# Fitting a nanobody to a RelE family toxin

Our target is a RelE family toxin from a type II toxin-antitoxin system in an unclassified Streptomyces. The site lies mostly across its beta strands, with helices and loops around the edges, and it mixes aromatic side chains with several arginines.

Here is the target: MNYTIVWHIDALRALRRFADDDPDGVKDVRAAVAALALDARPPGSYAYGPDYARLRIGAYRVTYEINAGQLTITAFHLGRVG

And here is the starting nanobody: EVQLVESGGGLVQPGGSLRLSCAASGRSFSSLNYGWFRQAPGKGRELVASIFSYKDKTYYPDSVEGRFTISRDNAKRMVYLQMNSLRAEDTAVYYCAANDFDLEPDEEDYWGQGTQVTVSS

Predicted starting complex, target first:
């Protein structure tokens, strides 16, 4: 089952801001979020009930919604340690 | 940056209710995720409620199912935790947190100082 990945504008703005000073880390974030299309709950993800989760990618944290009815994952928050 | 100040803790009998408040100051109140954590003596912090910026979705672990309700008021810049049907095991210091609030807090997480809730007969 393949999910469609959608970036909410707030997360997309954060991604662009982080790309200014850490393009390699952002590349890793993009790749990890894209991979959610094939596995919405990979190792290292944290679940907030059945449909919200968070994934750590190095220093980055992305929070996302899993909408199984529409086969859509929406990344709505991106943060970074340090 | 965001500063968070909790209030509303106290002593209550089993079966009672309390409402905790978290006043947020600083920028970007409505775009942040918020949560309440608790920590009993000698134990780690435990998430008890979340409210996410996206769709105001809420989350509660099974231990507080149906008893606790998180809400927020964007105009007043307040986050609330309504606690009903309190039990002795709910005794803890309760913390308001913002941003990326999990068991491994980072530099962009914001935490309040905590408010004590004691449930005792």
């Amino acid at each position: 089952m393949n999910y469609t990945i959608v970036w909410h504008i707030d997360a997309l703005r954060a991604l662009r801001r982080f790309a200014d000073d850490d393009p390699d880390g952002v590349k890793d974030v993009r790749a990890a979020v894209a991979a959610l299309a094939l596995d919405a709950r990979p190792p290292g993800s944290y679940a907030y009930g059945p449909d919200y989760a968070r994934l750590r990618i190095g220093a980055y944290r992305v929070t996302y919604e899993i909408n199984a009815g529409q086969l859509t994952i929406t990344a709505f928050h991106l943060g970074r340690v340090g | 940056e965001v500063q968070l100040v909790e209030s509303g803790g106290g002593l209550v009998q089993p079966g009672g209710s309390l409402r905790l408040s978290c006043a947020a100051s600083g920028r970007s109140f409505s775009s942040l995720n918020y949560g309440w954590f608790r920590q009993a003596p000698g134990k780690g912090r435990e998430l008890v409620a979340s409210i996410f910026s996206y769709k105001d979705k809420t989350y509660y672990p099974d231990s507080v199912e149906g008893r606790f309700t998180i809400s927020r008021d964007n105009a007043k810049r307040m986050v609330y935790l309504q606690m009903n049907s309190l039990r002795a095991e709910d005794t803890a210091v309760y913390y308001c947190a913002a941003n990326d609030f999990d068991l491994e807090p980072d530099e962009e997480d914001y935490w309040g100082q905590g408010t004590q809730v004691t449930v005792s007969s």

Residues are numbered sequentially along each chain, not by an antibody scheme. Every structure and outcome here is a computed prediction, untested by experiment.

At the start, the binder's CDR2 lays F52, Y54 and Y59 on a target surface that includes Y48, Y52 and F76. In its CDR3, D100 and D102 form salt bridges with target R54. We build each mutant on the best design so far, the current lead, and compare the two.

## 1. Y54F

The sequence containing Y54F is predicted to bind more loosely. Binder Y54 rests against target H8, E65, T74 and F76, with a backbone hydrogen bond to target Y52. The swap removes only a hydroxyl, yet the mutant has no reliable pose, so the contacts cannot tell us why. We keep the starting design.

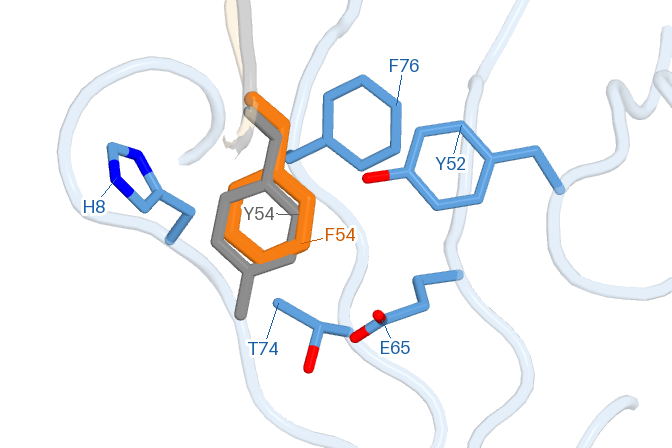
Y54F beside target H8, Y52, E65, T74 and F76, with the old side chain gray, the new one orange and target residues blue. Dashes in these pictures mark polar contacts in a single prediction; the text counts only contacts that most of the models share.

## 2. Y54F, K55R, D102S

Set against the current lead, the mutant with Y54F, K55R and D102S is judged worse in predicted binding. Beforehand, binder K55 pairs with target E65, and binder D102 with target R54. Arginine keeps its position's charge while serine does not, but the mutant's placement is uncertain and we cannot blame any one swap.

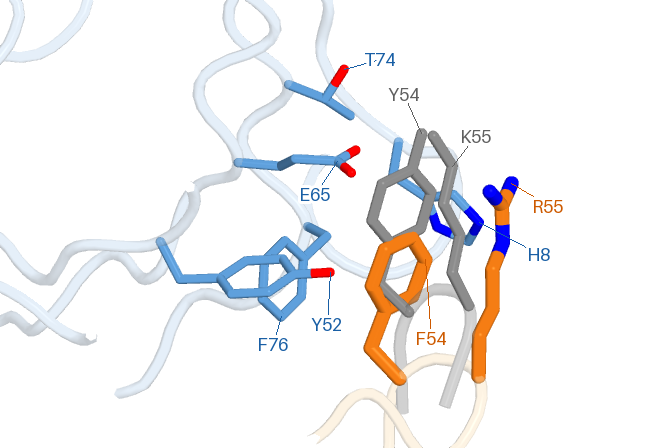
Y54F and K55R near target H8, Y52, E65, T74 and F76.

## 3. S53N, D102S, D106Y

With S53N, D102S and D106Y, predicted binding goes down. In the current lead, binder S53 grazes target F76, binder D102 pairs with target R54, and binder D106 leans on target V81. Removing acids near arginines might cost attraction in this version of the loop, though we have no dependable pose to check.

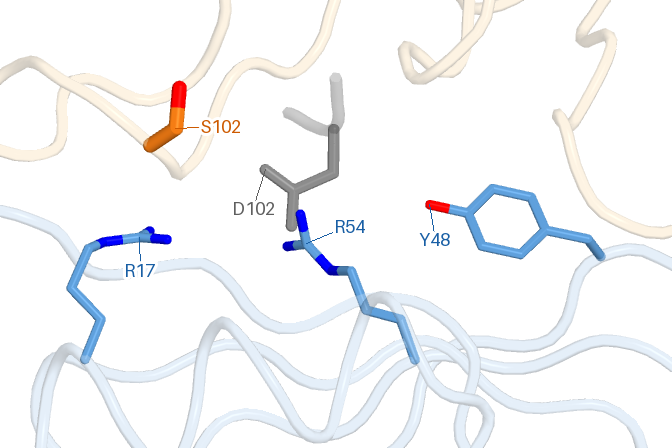
D102S laid onto the earlier design's pose, with target R17, Y48 and R54.

## 4. N33Q, F52I, E107S

The mutant carrying N33Q, F52I and E107S is expected to hold the target more loosely. Binder N33 and E107 make only glancing contact, whereas binder F52 nestles among target Y48, Y52, T63 and F76. Branched isoleucine may be a poor substitute for that flat ring, but this is inference, since no clear binding arrangement emerges.

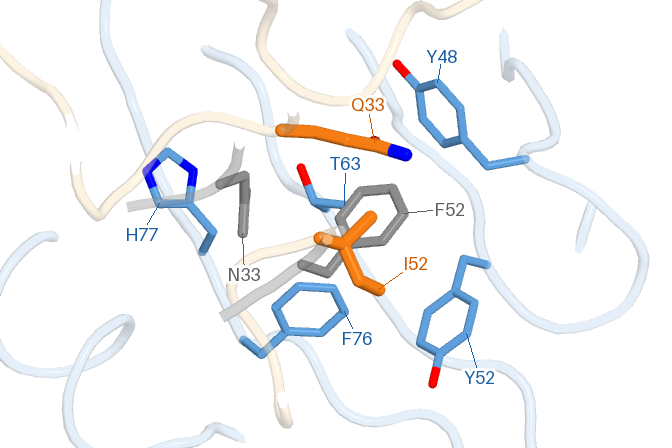
F52I and N33Q with target Y48, Y52, T63, F76 and H77.

## 5. Y54H, K57S, Y59S

We compare Y54H, K57S and Y59S with the current lead, and computed binding comes out worse. Besides changing the ring at binder position 54, we remove K57, which pairs with target D51, and binder Y59, which covers target Y48 and G49. Serines probably lack the reach for those contacts, although the mutant cannot be placed reliably.

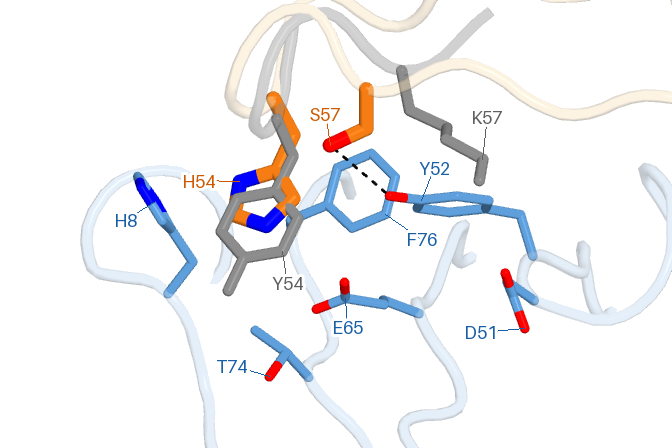
Y54H and K57S with target H8, D51, Y52, E65, T74 and F76.

## 6. F101T, E104K, D106E

What happens with F101T, E104K and D106E is that predicted binding falls. Binder F101 only brushes target Y48 and R54, binder E104 brushes target R56, and binder D106 rests on target V81. A new lysine could be unwelcome among the target's arginines, but without a trustworthy pose the cause stays open.

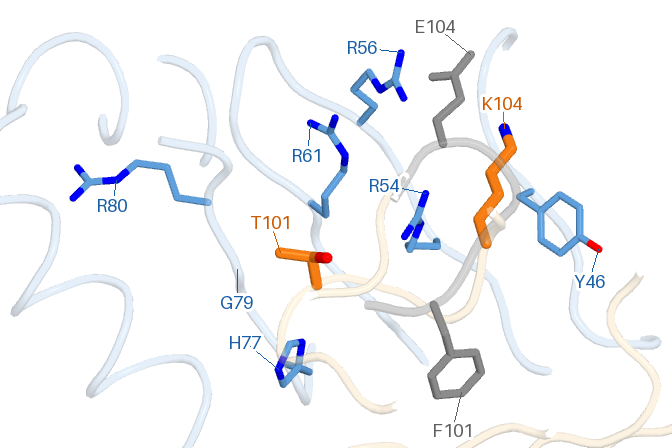
F101T and E104K laid onto the earlier design's pose, with target residues including R54, R56 and R61.

## 7. Y54W, D102F, E107D

The sequence with Y54W, D102F and E107D binds more loosely in the prediction. Tryptophan asks for more room beside target H8 and F76, and phenylalanine cannot keep the salt bridge to target R54. Either might matter, but the modelled complex is too uncertain to say. The starting design is still the current lead.

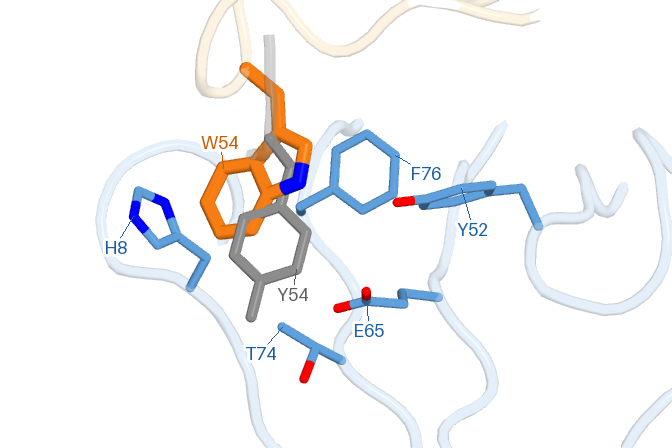
Y54W among target H8, Y52, E65, T74 and F76.

## 8. D100A

Weighed against the current lead, the D100A mutant is judged far better in predicted binding. Binder D100 lies against target R54 and R61, with a salt bridge and a backbone hydrogen bond to R54. Alanine makes no lasting contact, and binder D102 also stops packing against target R54. But next door, binder F101 now settles onto target R54, T63 and H77.

A plausible reading is that the aspartate holds the loop in a shape that keeps this ring off the surface. So an attractive salt bridge can come at a neighbor's expense. We carry D100A forward.

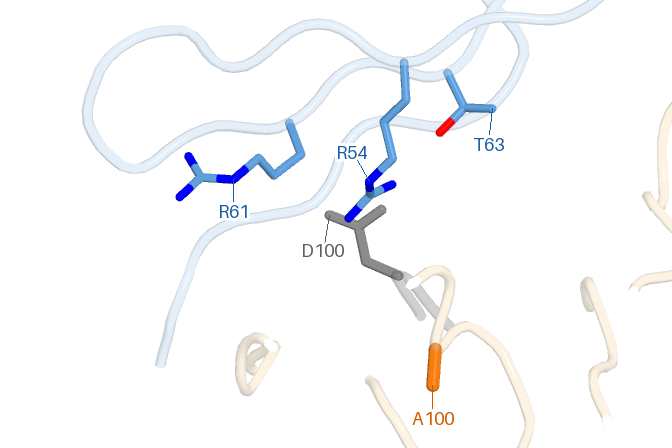
D100A with target R54, R61 and T63.

## 9. S53R, N99K, P105R

With S53R, N99K and P105R, predicted binding drops sharply. Binder S53 and N99 lightly touch target F76 and H77 respectively, and binder P105 shares a main-chain hydrogen bond with target G82. The mutant finds no convincing pose. Long, positive side chains may crowd or repel this arginine-rich surface, and losing proline may loosen the loop.

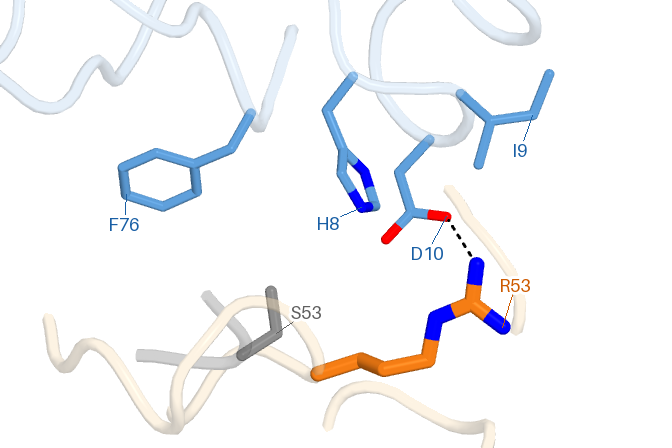
S53R near target H8, I9, D10 and F76.

## 10. Y54F, N99D, D106Y

The sequence containing Y54F, N99D and D106Y is predicted to bind more tightly. Binder D99 now presses on target H77, which the asparagine only grazes. Binder Y106 spreads across target R61, G79 and V81, where the aspartate reaches just G79. Binder F54 stops packing against target Y52 but keeps the backbone hydrogen bond and its other neighbors. Elsewhere, binder E104 gains target V81, while binder F101 and E107 lose their packing against target R54 and G82 respectively.

Remember that Y54F alone loses on the starting design. That suggests the gain comes from the CDR3 swaps, though the background has changed and none is isolated here. All three enter the current lead.

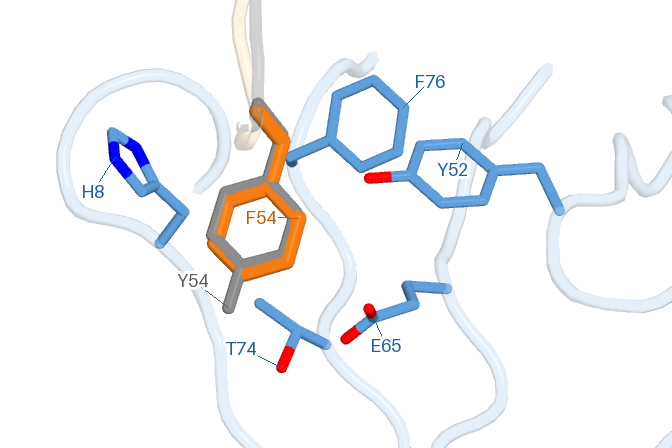
Y54F with target H8, Y52, E65, T74 and F76.

## 11. D99L

Compared with the current lead, the D99L mutant is judged far worse in computed binding. Binder D99 sits against target H77, and with leucine there the binder has no reliable placement. Leucine is similar in shape but cannot hydrogen bond through its side chain, so we infer that this spot prefers a small polar group.

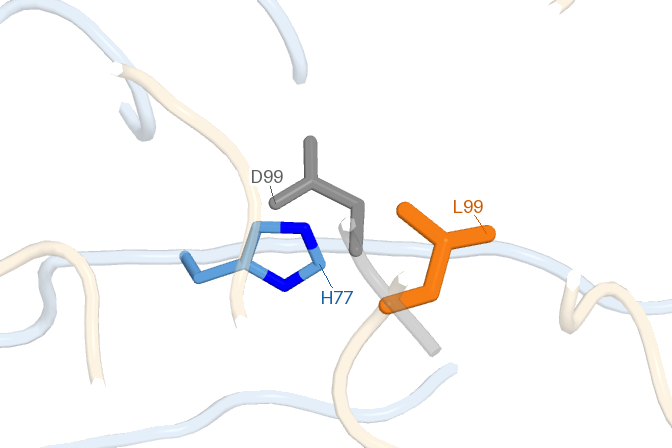
D99L beside target H77.

## 12. S31T, F101G, E107D

What happens with S31T, F101G and E107D is a steep fall in predicted binding. Binder F101 lies on target T63 and H77, with a backbone hydrogen bond to target Y48, whereas glycine merely skims target R54. The pose shifts: binder D107 leaves target R80 for R56 and R61, and binder T31 gains a backbone hydrogen bond to target H77. Meanwhile binder D102 and E104 lose their salt bridges. The new contacts apparently fail to repay those lost.

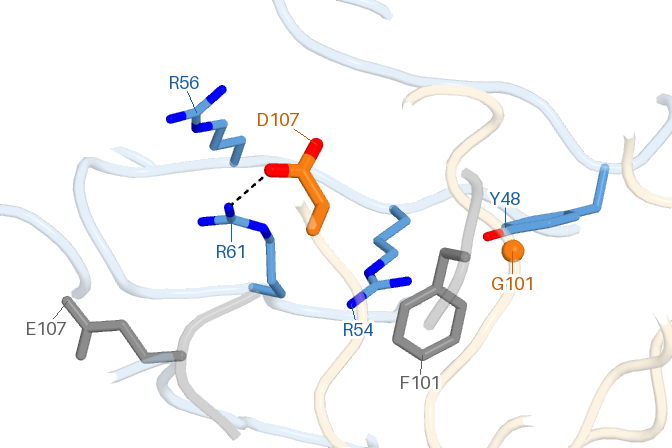
E107D and F101G, with the old binder laid onto the new pose, near target Y48, R54, R56 and R61.

## 13. D99E, F101Y, E107M

The mutant carrying D99E, F101Y and E107M is expected to bind far more loosely. Binder E99 hydrogen bonds to target H77. Binder Y101 touches target Y48 and hydrogen bonds to T63, but gives up the packing on T63 and H77. Binder M107 keeps the main-chain bond to target R80 without the salt bridge, and binder P105 loses its bond to target G82. New hydrogen bonds, it seems, need not outweigh lost packing and charge pairing.

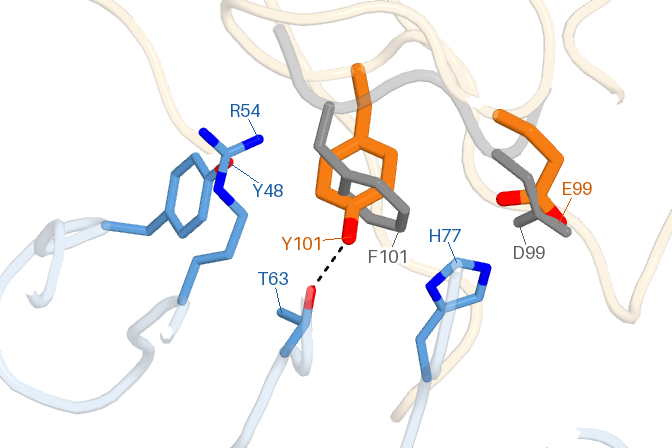
F101Y and D99E with target Y48, R54, T63 and H77.

## 14. K57R, D102S, L103D

We set K57R, D102S and L103D against the current lead, and predicted binding is judged better. By now binder K57 only leans on target Y52. Arginine keeps that contact and adds a salt bridge to target D51, perhaps through its longer reach. Binder S102 gives up the salt bridge to target R54, while binder F101 gains a backbone hydrogen bond to that arginine and binder Y106 reaches target H77. Binder position 103 has no stable contact before or after, so contacts do not explain its role. We keep all three swaps without singling one out.

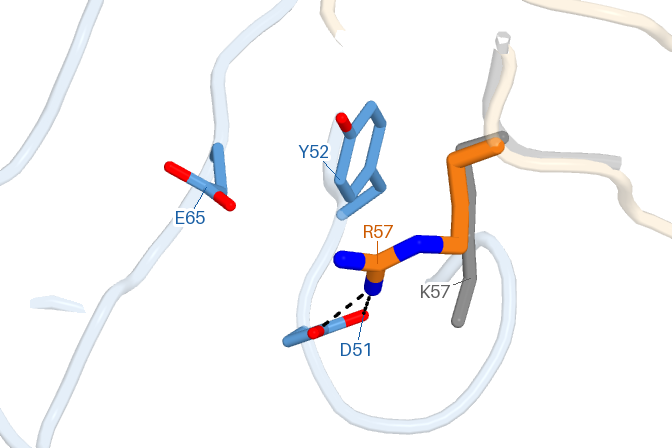
K57R with target D51, Y52 and E65.

## 15. F54Q

With F54Q, computed binding goes far down. Binder F54 fills the space among target H8, E65, T74 and F76, and the glutamine mutant has no well-defined pose. Because this swap comes alone, we can pin the loss on this position. A flexible amide probably cannot replace the ring's broad, nonpolar face.

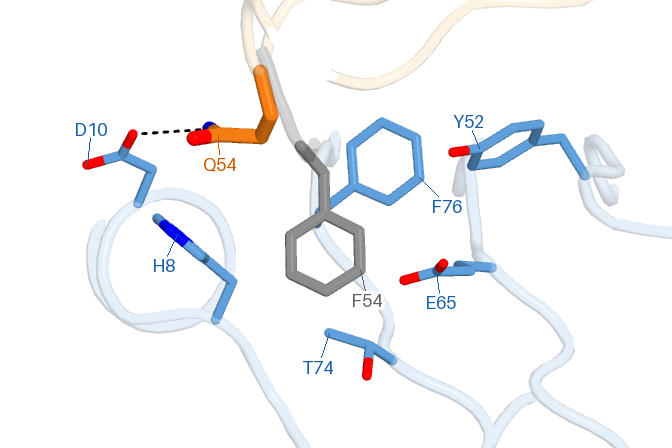
F54Q with target H8, D10, Y52, E65, T74 and F76.

## 16. K55N

The sequence containing K55N is predicted to bind about as tightly as before. Binder K55 forms a salt bridge with target E65, while asparagine hydrogen bonds to target E65 and Y52. Binder N33, L47 and Y59 gain packing, but binder F52 loses target Y48, binder F54 its backbone hydrogen bond, and binder R57 its salt bridge. The trades appear to cancel, and the current lead keeps its lysine.

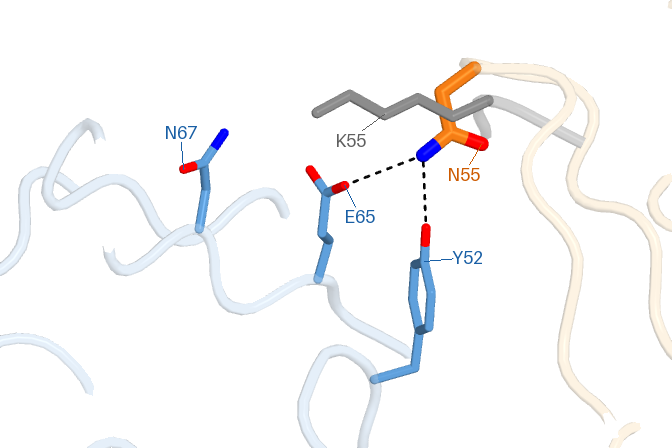
K55N with target Y52, E65 and N67.

## 17. F54G, R57H, E107I

Against the current lead, the mutant with F54G, R57H and E107I is judged far worse in predicted binding. Glycine removes the ring beside target F76, histidine is shorter and mostly uncharged opposite target D51, and isoleucine cannot form a salt bridge with target R80. Any of these could contribute, and we have no credible pose to help separate them.

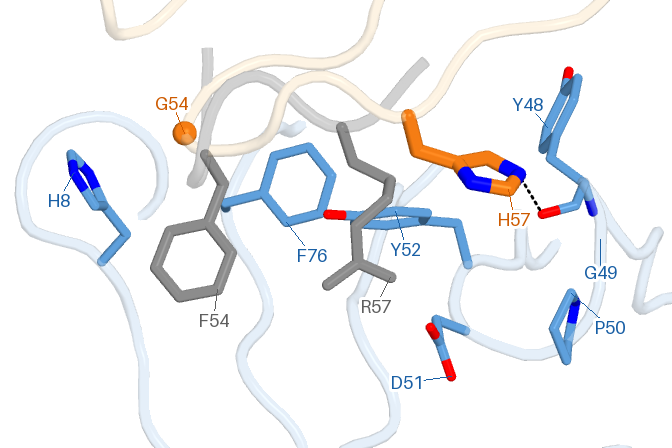
F54G and R57H with target residues including H8, D51, Y52 and F76.

## 18. S31K, F52M, F101I

What happens with S31K, F52M and F101I is that predicted binding drops a long way. Binder M52 keeps target Y52 and F76 but loses Y48 and T63. Binder I101 retains only the backbone hydrogen bond to target Y48. Binder K31 reaches target D10, yet also brings its positive charge close to target R13. CDR3 gains polar contacts while CDR2 loses some, and the missing rings and possible repulsion plausibly tip the balance.

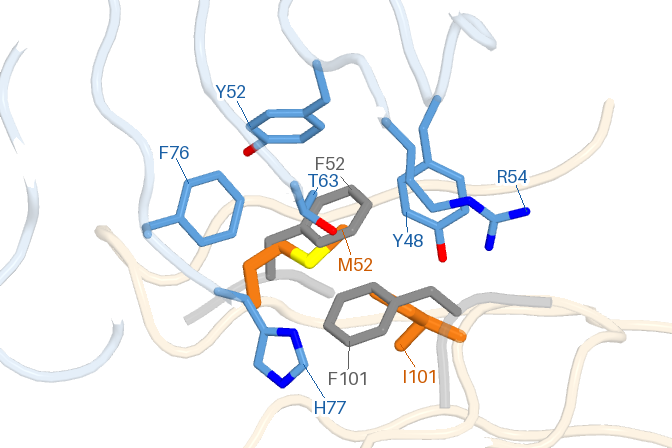
F52M and F101I with target Y48, Y52, R54, T63, F76 and H77.

## What this target wants

The best design overall is mutant 14, which carries Y54F, K57R, N99D, D100A, D102S, L103D and D106Y. It is predicted to bind far better than the start, and its interface is modelled with confidence.

Here is its sequence: EVQLVESGGGLVQPGGSLRLSCAASGRSFSSLNYGWFRQAPGKGRELVASIFSFKDRTYYPDSVEGRFTISRDNAKRMVYLQMNSLRAEDTAVYYCAADAFSDEPYEEDYWGQGTQVTVSS

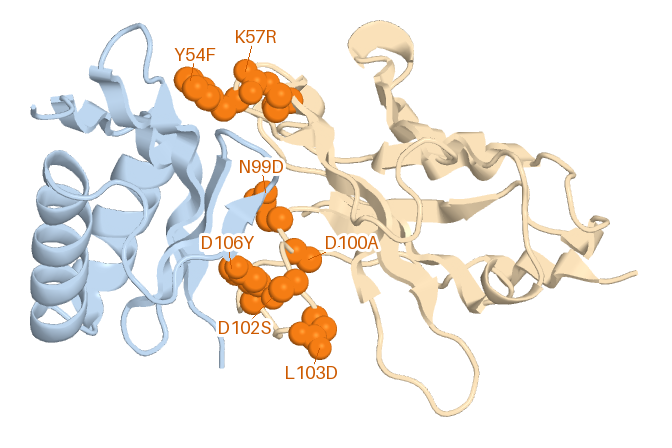
The whole final complex, with the target pale blue, the binder pale orange and side chains that differ from the start as orange spheres.

The predictions favor aromatic rings laid across the target's strands. Binder F52 and F54 flank target F76, binder Y59 rests on target Y48, binder F101 covers target T63 and H77, and binder Y106 extends over target R61 and V81. The evidence for a ring is most direct at binder position 54, since the others change only in combination.

Around those rings, the predictions favor complementary charges. Binder K55 and R57 meet target E65 and D51, although asparagine does about as well at 55. Binder E104, E107 and E108 meet target R61, R80 and R17, and the main chain of binder P105 and E107 bonds to the target's tail. Yet not every arginine needs an acid: binder position 100 does far better with alanine, and serine is acceptable at 102. Binder position 99 suits a short polar residue such as aspartate.

What the predictions disfavor is leucine at binder position 99, along with combinations that strip out the central rings or add positive charge to CDR3. And they favor judging each swap in context, because a side chain with no steady contact of its own may be what lets its neighbor reach the target.